Shaping an antibody Fv against an MmcQ/YjbR family protein

The starting design was an antibody Fv that sat on a loop-rich face of its target, an MmcQ/YjbR family DNA-binding protein from Alphaproteobacteria. Every structure and binding effect described here was predicted by computation, not measured.

Target: MIKPEKLRAEALKLPHALERPHFDWASFRVDAQKGKIFATLPPHHEFSNVFLTPDEQRMLCAAEPRIFFPVPNKWGEKGATSIRLAACDLATLRSALVMSWRHAAPVQLHALLPGK

Starting design: VH: EVQLVESGGGLVQPGGSLRLSCAASGFSFEYYDMNWVRQAPGKGLEWVGEIEDYNGDYTTHYAESVKGRFTISRDDSKNSLYLQMNSLKTEDTAVYYCARGEFFPFVDSSRYGETYPWGQGTTVTVSS VL: DIVMTQTPLSLSVTPGQPASISCKSSQSLDHKGRVTFLNWVLQKPGQSPQRLIYEASNRVSGVPDRFSGSGSGTDFTLKISRVEAEDVGVYYCMQDRRGYTFGQGTKLEIK

This is the structural model for those sequences.
Amino acid sequence: MIKPEKLRAEALKLPHALERPHFDWASFRVDAQKGKIFATLPPHHEFSNVFLTPDEQRMLCAAEPRIFFPVPNKWGEKGATSIRLAACDLATLRSALVMSWRHAAPVQLHALLPGK
Amino acid sequence: EVQLVESGGGLVQPGGSLRLSCAASGFSFEYYDMNWVRQAPGKGLEWVGEIEDYNGDYTTHYAESVKGRFTISRDDSKNSLYLQMNSLKTEDTAVYYCARGEFFPFVDSSRYGETYPWGQGTTVTVSS
Amino acid sequence: DIVMTQTPLSLSVTPGQPASISCKSSQSLDHKGRVTFLNWVLQKPGQSPQRLIYEASNRVSGVPDRFSGSGSGTDFTLKISRVEAEDVGVYYCMQDRRGYTFGQGTKLEIK
Repeated sequence: MIKPEKLRAEALKLPHALERPHFDWASFRVDAQKGKIFATLPPHHEFSNVFLTPDEQRMLCAAEPRIFFPVPNKWGEKGATSIRLAACDLATLRSALVMSWRHAAPVQLHALLPGK
Repeated sequence: EVQLVESGGGLVQPGGSLRLSCAASGFSFEYYDMNWVRQAPGKGLEWVGEIEDYNGDYTTHYAESVKGRFTISRDDSKNSLYLQMNSLKTEDTAVYYCARGEFFPFVDSSRYGETYPWGQGTTVTVSS
Repeated sequence: DIVMTQTPLSLSVTPGQPASISCKSSQSLDHKGRVTFLNWVLQKPGQSPQRLIYEASNRVSGVPDRFSGSGSGTDFTLKISRVEAEDVGVYYCMQDRRGYTFGQGTKLEIK
């Protein structure tokens, strides 16, 4: 069980993370030139989205189908992946957020990740 | 309160150029794919092309009928979508609509994407 | 290239009667993760187009419940359970899997 406040806190711990709301949505982006969105949190808080490669999505959805499922639209075809917050643990959430952050951040920023 | 307003239409001769604009307001434009759709007089709807948002690296896709002649661009700081039309032909005569695409990073349109606004259109006439 | 074919192209209906419009795509519009890239769009006389149905069967907010969409794969149907005067216009099916592709349109008129 991951609560929305915990997800928000974990996302904002990542280097250059910036929250940008749109209506009831929360989005988390890398605040840098060419930085992208790496996570979103819809208002119902049943899930959060991260942006993985299609290969990473396939692997996680196969390994943990209770936690990960593809976003059911064209972005899901590109690797956008939902995390079921009720079934997720903190270690799994952190791993997924870092994976997504690495794709959203310019390579020059990757050295800023703590311990990795 | 969401609005899309096209402008820049007019009369142009075959072989000419024209630039259309679409001004967006009432939503966070930078998170949306944007589309151009046209309708020739008395005809059906025809997709012209799309431009993805910043997270999609502003990737563009075009209908075969306009490839190489039309260019879609956007300026997120001005909430504006553009269509540059070159080498215009009489068959390009139409009302041109801008239309908001999917919300990135989109989840399930049944929860949020229940409106799909279109502009009111701008008319392009290509004739000698 | 995805081709969208509508039938009928014209439909004249007595008010209060049902209407049904068929759309066939040249390729499946179902994709991984249970996404269906089929939409129905209405253009009323003198107005801009408006989307009525997304993902084959979901009504856009504000669309009356007399409109229903169904189908999967390559075969889709829009039904209006009781046609009203305000329903006149041209109905398009549209795929949004790769760009937009519209059917030819079905003109709905009141007899």

Numbering runs sequentially along each chain, and residues given without a chain name are the target's. In CDR-H3, heavy-chain F104 and P105 lay on a largely hydrophobic patch formed by the target's I37, T40, F51 and W75. Acidic heavy-chain residues paired with the target's R20, K36, K74 and K78, while CDR-L1 covered the stretch from P72 to E77. Each design was built from and compared with the template, the best design so far.

The first design combined heavy-chain Y32N, F104W and R111K. The tyrosine had grazed H22, the phenylalanine had rested on I37, F51 and W75, and the arginine had no lasting partner. Given these replacements, the binder was predicted to bind worse. No reliable pose emerged to explain why.

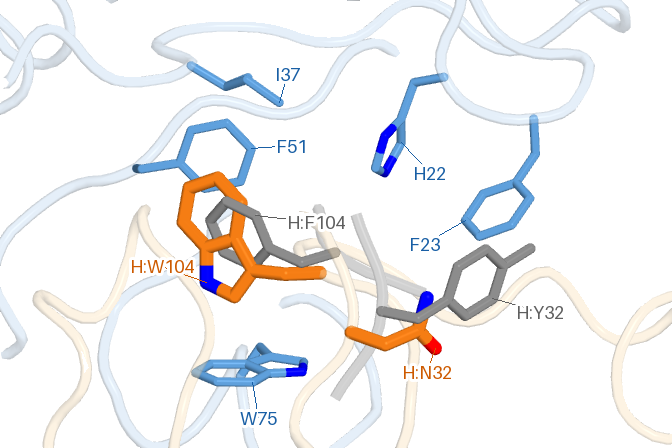
Heavy-chain F104W and Y32N near H22, F51 and W75, with old side chains gray, new ones orange and target residues blue. Dashes in these pictures mark polar contacts in a single prediction; the description keeps to bonds found in a majority of the models.

Design 2 made heavy-chain F104Y at the patch, F106V where the backbone hydrogen-bonded to N73, and Y112F at the edge of W25. The modelled binder held the target about as firmly. The new tyrosine packed only against F51, but both other new side chains met W25, perhaps compensating.

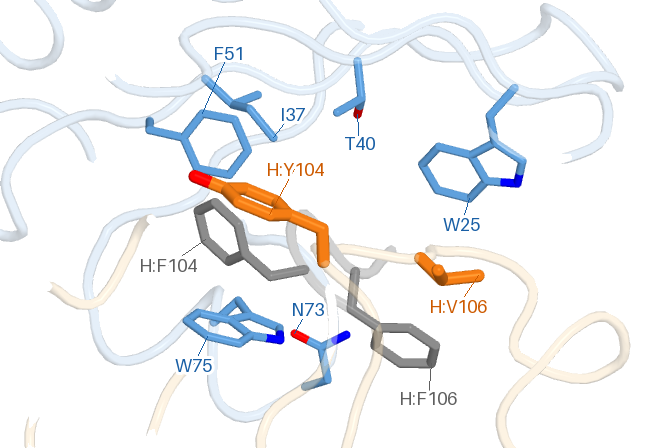
Heavy-chain F106V and F104Y beside the target's W25, F51 and N73.

Design 3 carried heavy-chain Y54H and P105L. The tyrosine had lain along K34 and G35, the proline against T40 and F51. The predicted grip neither tightened nor loosened appreciably. Histidine preserved a hydrogen bond to the G35 backbone and leucine still reached T40, which may have sufficed.

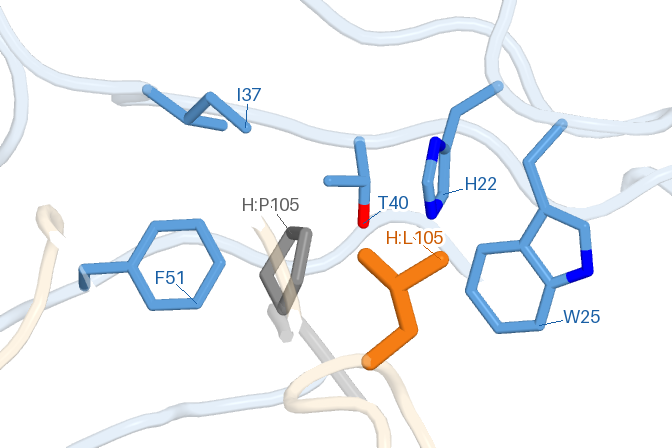
Heavy-chain P105L near the target's T40 and F51.

Design 4 paired heavy-chain F104P, at the patch, with Y112L, beside W25. It was expected to bind much as before. Proline only brushed H22 and W75, and leucine found no steady partner. Neighbours may have made up the difference, as heavy-chain P105 reached W75 and heavy-chain F106 reached T40.

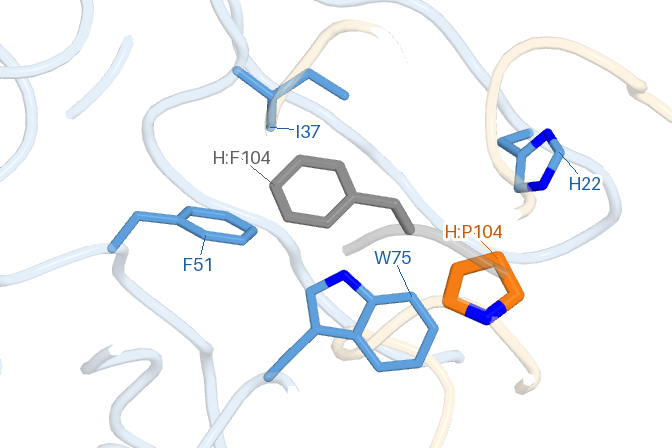
Heavy-chain F104P among the target's H22, I37, F51 and W75.

Design 5 introduced heavy-chain E52Y, N55F and F104V. The glutamate had paired with K78, the asparagine had bonded to the I37 backbone, and the phenylalanine had covered the patch. The binder was computed to hold less firmly. Lost polar and hydrophobic contacts could both have contributed, but the pose was too uncertain to tell.

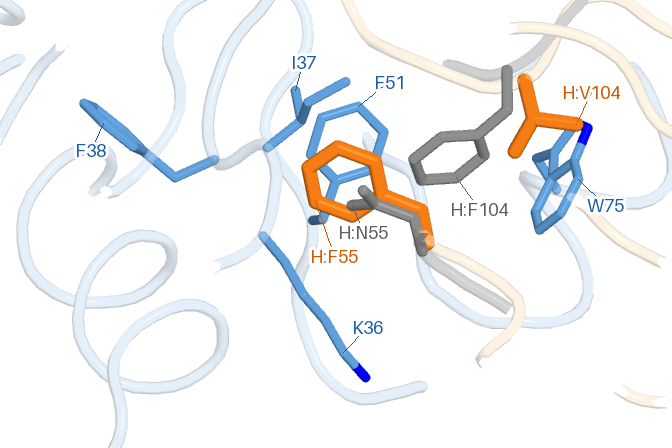
Heavy-chain N55F and F104V, laid onto the template's pose, near the target's K36, I37 and F51.

Design 6 took heavy-chain E30Y, E102W and P105G. The glutamates had met R20 and K74 respectively, and the proline T40 and F51. The predicted grip stayed about level. Tyrosine skimmed R29, tryptophan leaned on N73 and glycine lightly touched the patch. A new salt bridge from heavy-chain E52 to K74 may have offset the one lost at R20.

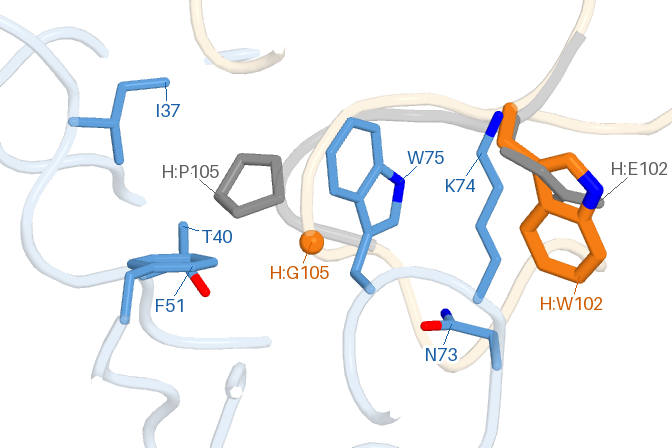
Heavy-chain P105G and E102W near the target's F51, N73 and K74.

Design 7 joined heavy-chain F106G to light-chain H31W and F37Y. The old residues had contacted, in order, N73 through a backbone bond, E77, and both N73 and K74. The binder was predicted to bind far better, and became the template. Glycine kept the backbone bond, tryptophan spread across P70, G76 and E77, and tyrosine hydrogen-bonded to E77. Broader packing, the added hydroxyl and a freer loop could each have helped.

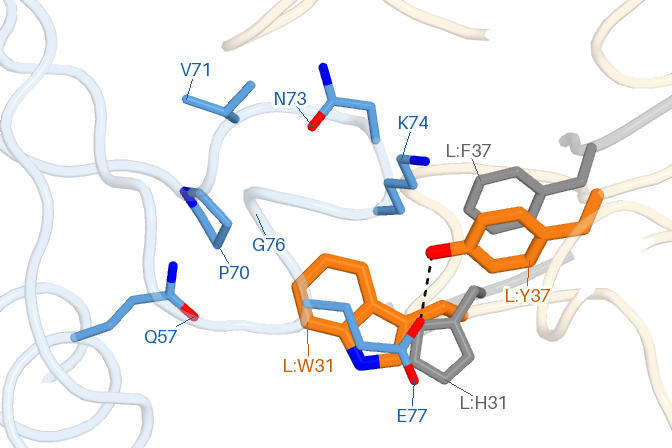
Light-chain H31W and F37Y beside the target's P70, K74, G76 and E77.

Design 8 made heavy-chain F104S and R111Y, exchanging the ring on the patch and an arginine that now paired with D24. The modelled binder held less firmly. Serine contacted only W75, and tyrosine lay against W25. Losing the packing on I37 and F51, or the salt bridge, was a plausible cause.

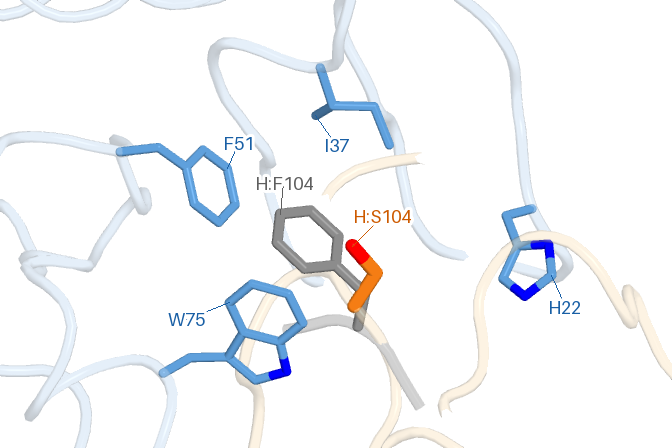
Heavy-chain F104S among the target's I37, F51 and W75.

Design 9 had one replacement, heavy-chain F103P, where the ring had rested on F23. The predicted grip tightened, and this became the template. The proline's backbone hydrogen-bonded to W75, while heavy-chain Y31 moved from F23 to engage H22 and W25. Proline restricts the backbone and may have favored a better-fitting loop shape.

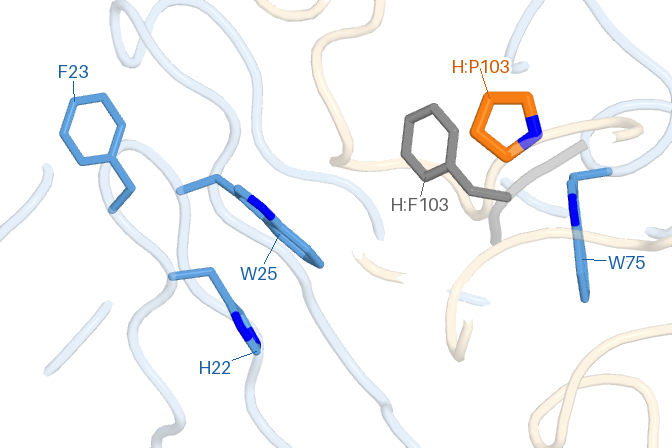
Heavy-chain F103P near the target's F23, W25 and W75.

Design 10 combined heavy-chain Y54R with light-chain W31N and R97H. The tyrosine had lain on G35 and K36, the tryptophan had spanned P70, G76 and E77, and the arginine had paired with E77. It was expected to bind worse. Both new light-chain residues touched only E77, and heavy-chain N55 let go of I37. The incoming arginine sat near R29, suggesting charge repulsion as one cause.

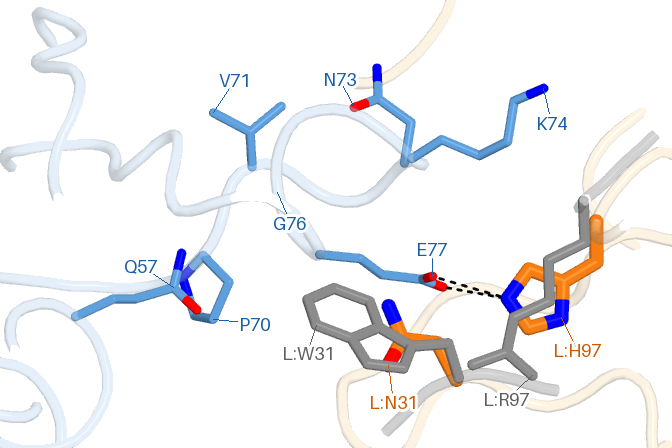
Light-chain W31N and R97H near the target's P70, G76 and E77.

Design 11 carried heavy-chain E102Q and F104V with light-chain W31K. These altered a hydrogen-bond partner of N73, the ring on the patch, and the ring over P70. The binder was computed to hold far less firmly. Glutamine scarcely reached N73, valine kept only F51, and lysine made no lasting contact. Weakening several parts of the interface together probably explained the large loss.

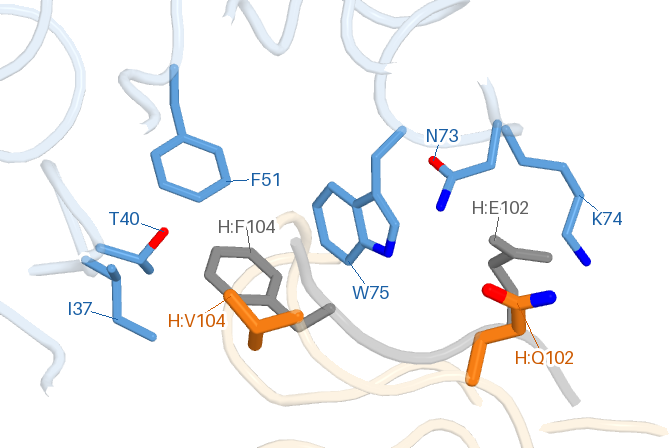
Heavy-chain F104V and E102Q near the target's F51, N73 and W75.

Design 12 paired heavy-chain D108M with light-chain W31N. The aspartate had touched P43 close to the like-charged D24, and the tryptophan had covered P70, G76 and E77. The predicted grip hardly changed. Methionine grazed D24 and asparagine hydrogen-bonded to E77. That bond and relief from repulsion may have balanced the lost packing.

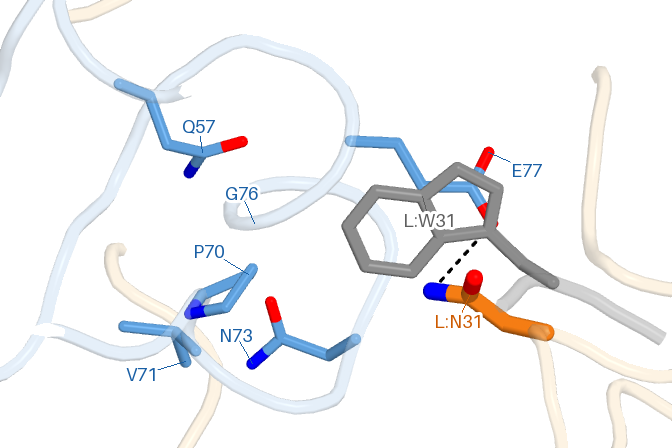
Light-chain W31N beside the target's P70, G76 and E77.

Design 13 made heavy-chain D53T and N55D, whose old residues had contacted W75 and I37 respectively. It was predicted to bind better, and became the template. Threonine only skimmed W75, and the new aspartate retained the packing and backbone bond at I37. These contacts did not explain the gain, although moving a negative charge toward K36 might have helped.

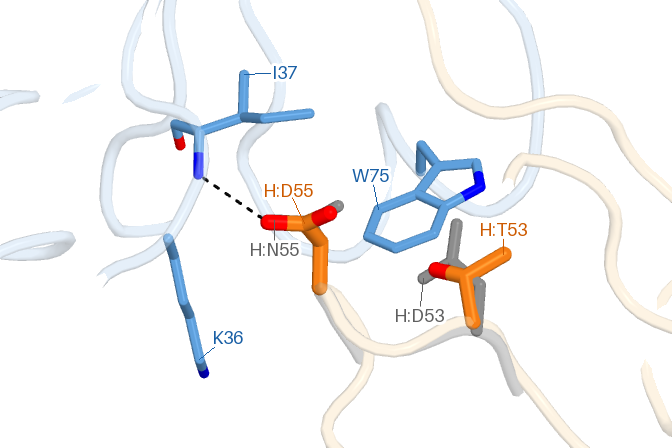
Heavy-chain N55D and D53T near the target's K36, I37 and W75.

Design 14 introduced heavy-chain G106K and light-chain Y37H. The glycine had lightly touched W25, T40, P42, P43 and N49, and the tyrosine had bonded to E77 and the N73 and K74 backbones. The modelled binder held far less firmly. Lysine made only glancing contacts, while histidine kept the E77 bond but lost those to the backbone. Crowding by lysine, histidine's shorter reach, or both may have been responsible.

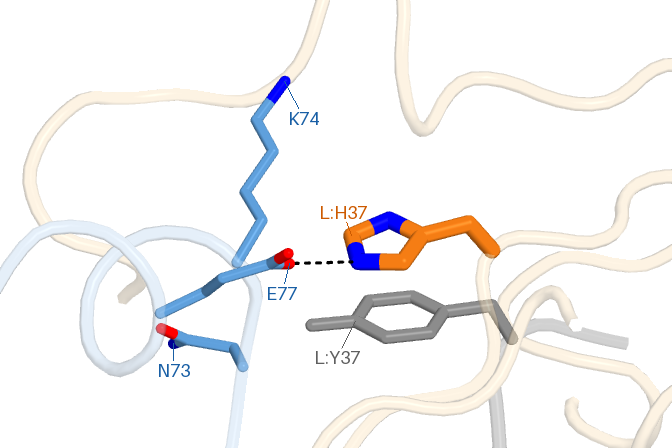
Light-chain Y37H beside the target's N73, K74 and E77.

Design 15 isolated light-chain R97H, replacing the arginine that formed a salt bridge with E77. The predicted grip was about the same. Histidine hydrogen-bonded to E77 and nestled against it and K74, apparently a fair exchange. The template kept its arginine.

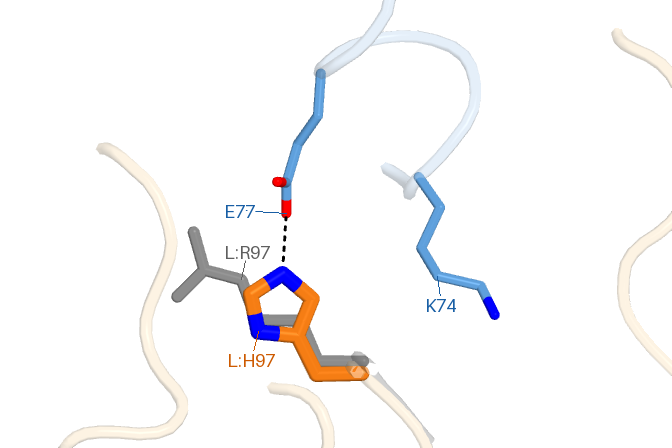
Light-chain R97H beside the target's K74 and E77.

Design 16 combined heavy-chain P105L and R111H with light-chain R97H, again at E77. The proline now sat against N49, F51, V71 and W75, its backbone bonded to T40, while the heavy-chain arginine had no steady partner. The binder was expected to bind far worse. The pose shifted, leucine packed only against T40 and F51, and heavy-chain H111 brushed D24. Leucine, tolerated in design 3, may have fitted this more enclosed setting poorly, though it was not tested alone.

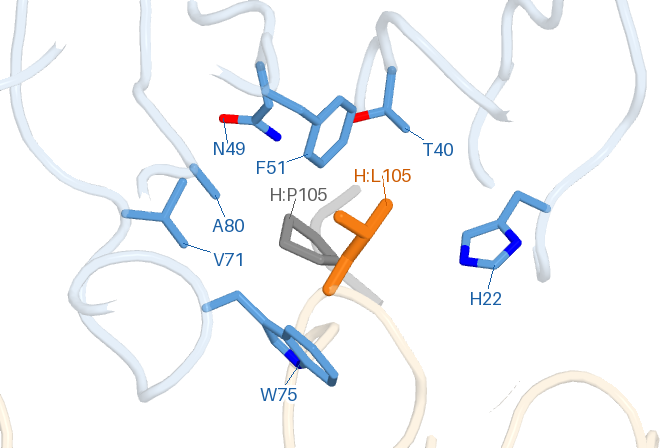
Heavy-chain P105L among the target's T40, N49, F51, V71 and W75.

Design 17 made heavy-chain F104W alone, where phenylalanine had contacted I37, T40, F51 and W75. The binder was computed to hold less firmly. Tryptophan kept all but T40 and added a backbone bond to H22, yet the binder moved and heavy-chain E30 parted from R20. The larger ring probably fitted only at the expense of contacts elsewhere.

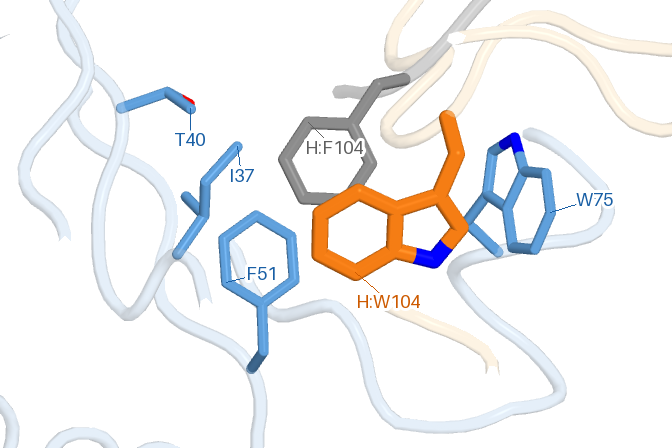
Heavy-chain F104W among the target's I37, T40, F51 and W75.

Design 13 ranked best overall, with predicted binding far better than the start's and a confidently modelled interface. It carried heavy-chain D53T, N55D, F103P and F106G, and light-chain H31W and F37Y.

Final design: VH: EVQLVESGGGLVQPGGSLRLSCAASGFSFEYYDMNWVRQAPGKGLEWVGEIETYDGDYTTHYAESVKGRFTISRDDSKNSLYLQMNSLKTEDTAVYYCARGEPFPGVDSSRYGETYPWGQGTTVTVSS VL: DIVMTQTPLSLSVTPGQPASISCKSSQSLDWKGRVTYLNWVLQKPGQSPQRLIYEASNRVSGVPDRFSGSGSGTDFTLKISRVEAEDVGVYYCMQDRRGYTFGQGTKLEIK

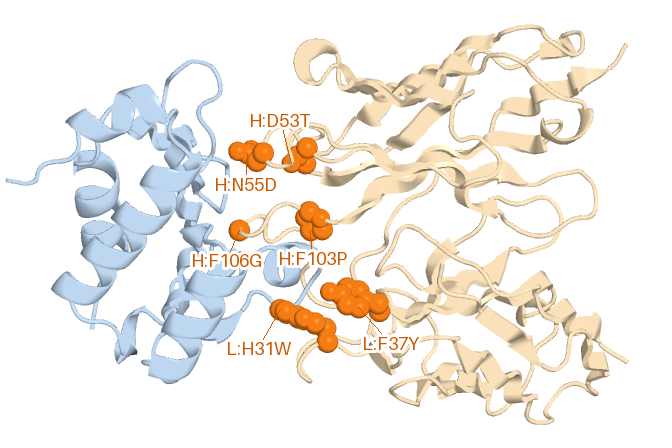
The final complex, with the target pale blue, the binder pale orange and side chains that differ from the start as orange spheres.

At the hydrophobic patch, the predictions favored heavy-chain F104 and P105, flanked by proline at 103 and glycine at 106. Tryptophan at heavy-chain 104 was unfavorable alone, and designs with serine or valine there also fell back, although tyrosine and proline were tolerated in early combinations. Along the target's P70 to E77, the predictions favored light-chain Y37 for hydrogen bonding and light-chain W31 for broad packing, though asparagine stood in for the tryptophan in one combination. Light-chain 97 could meet E77 with either arginine or histidine.

Around the rim, the favored design set acidic side chains at heavy-chain 30, 50, 52 and 57 against the target's basic residues, with heavy-chain Y54 and D55 bonding to its backbone. The replacements to treat warily, all judged in combination, were those putting positive charge at heavy-chain 54 or 106 or light-chain 31, a shorter ring at light-chain 37, or extra bulk at heavy-chain 105 once the loop was closely seated.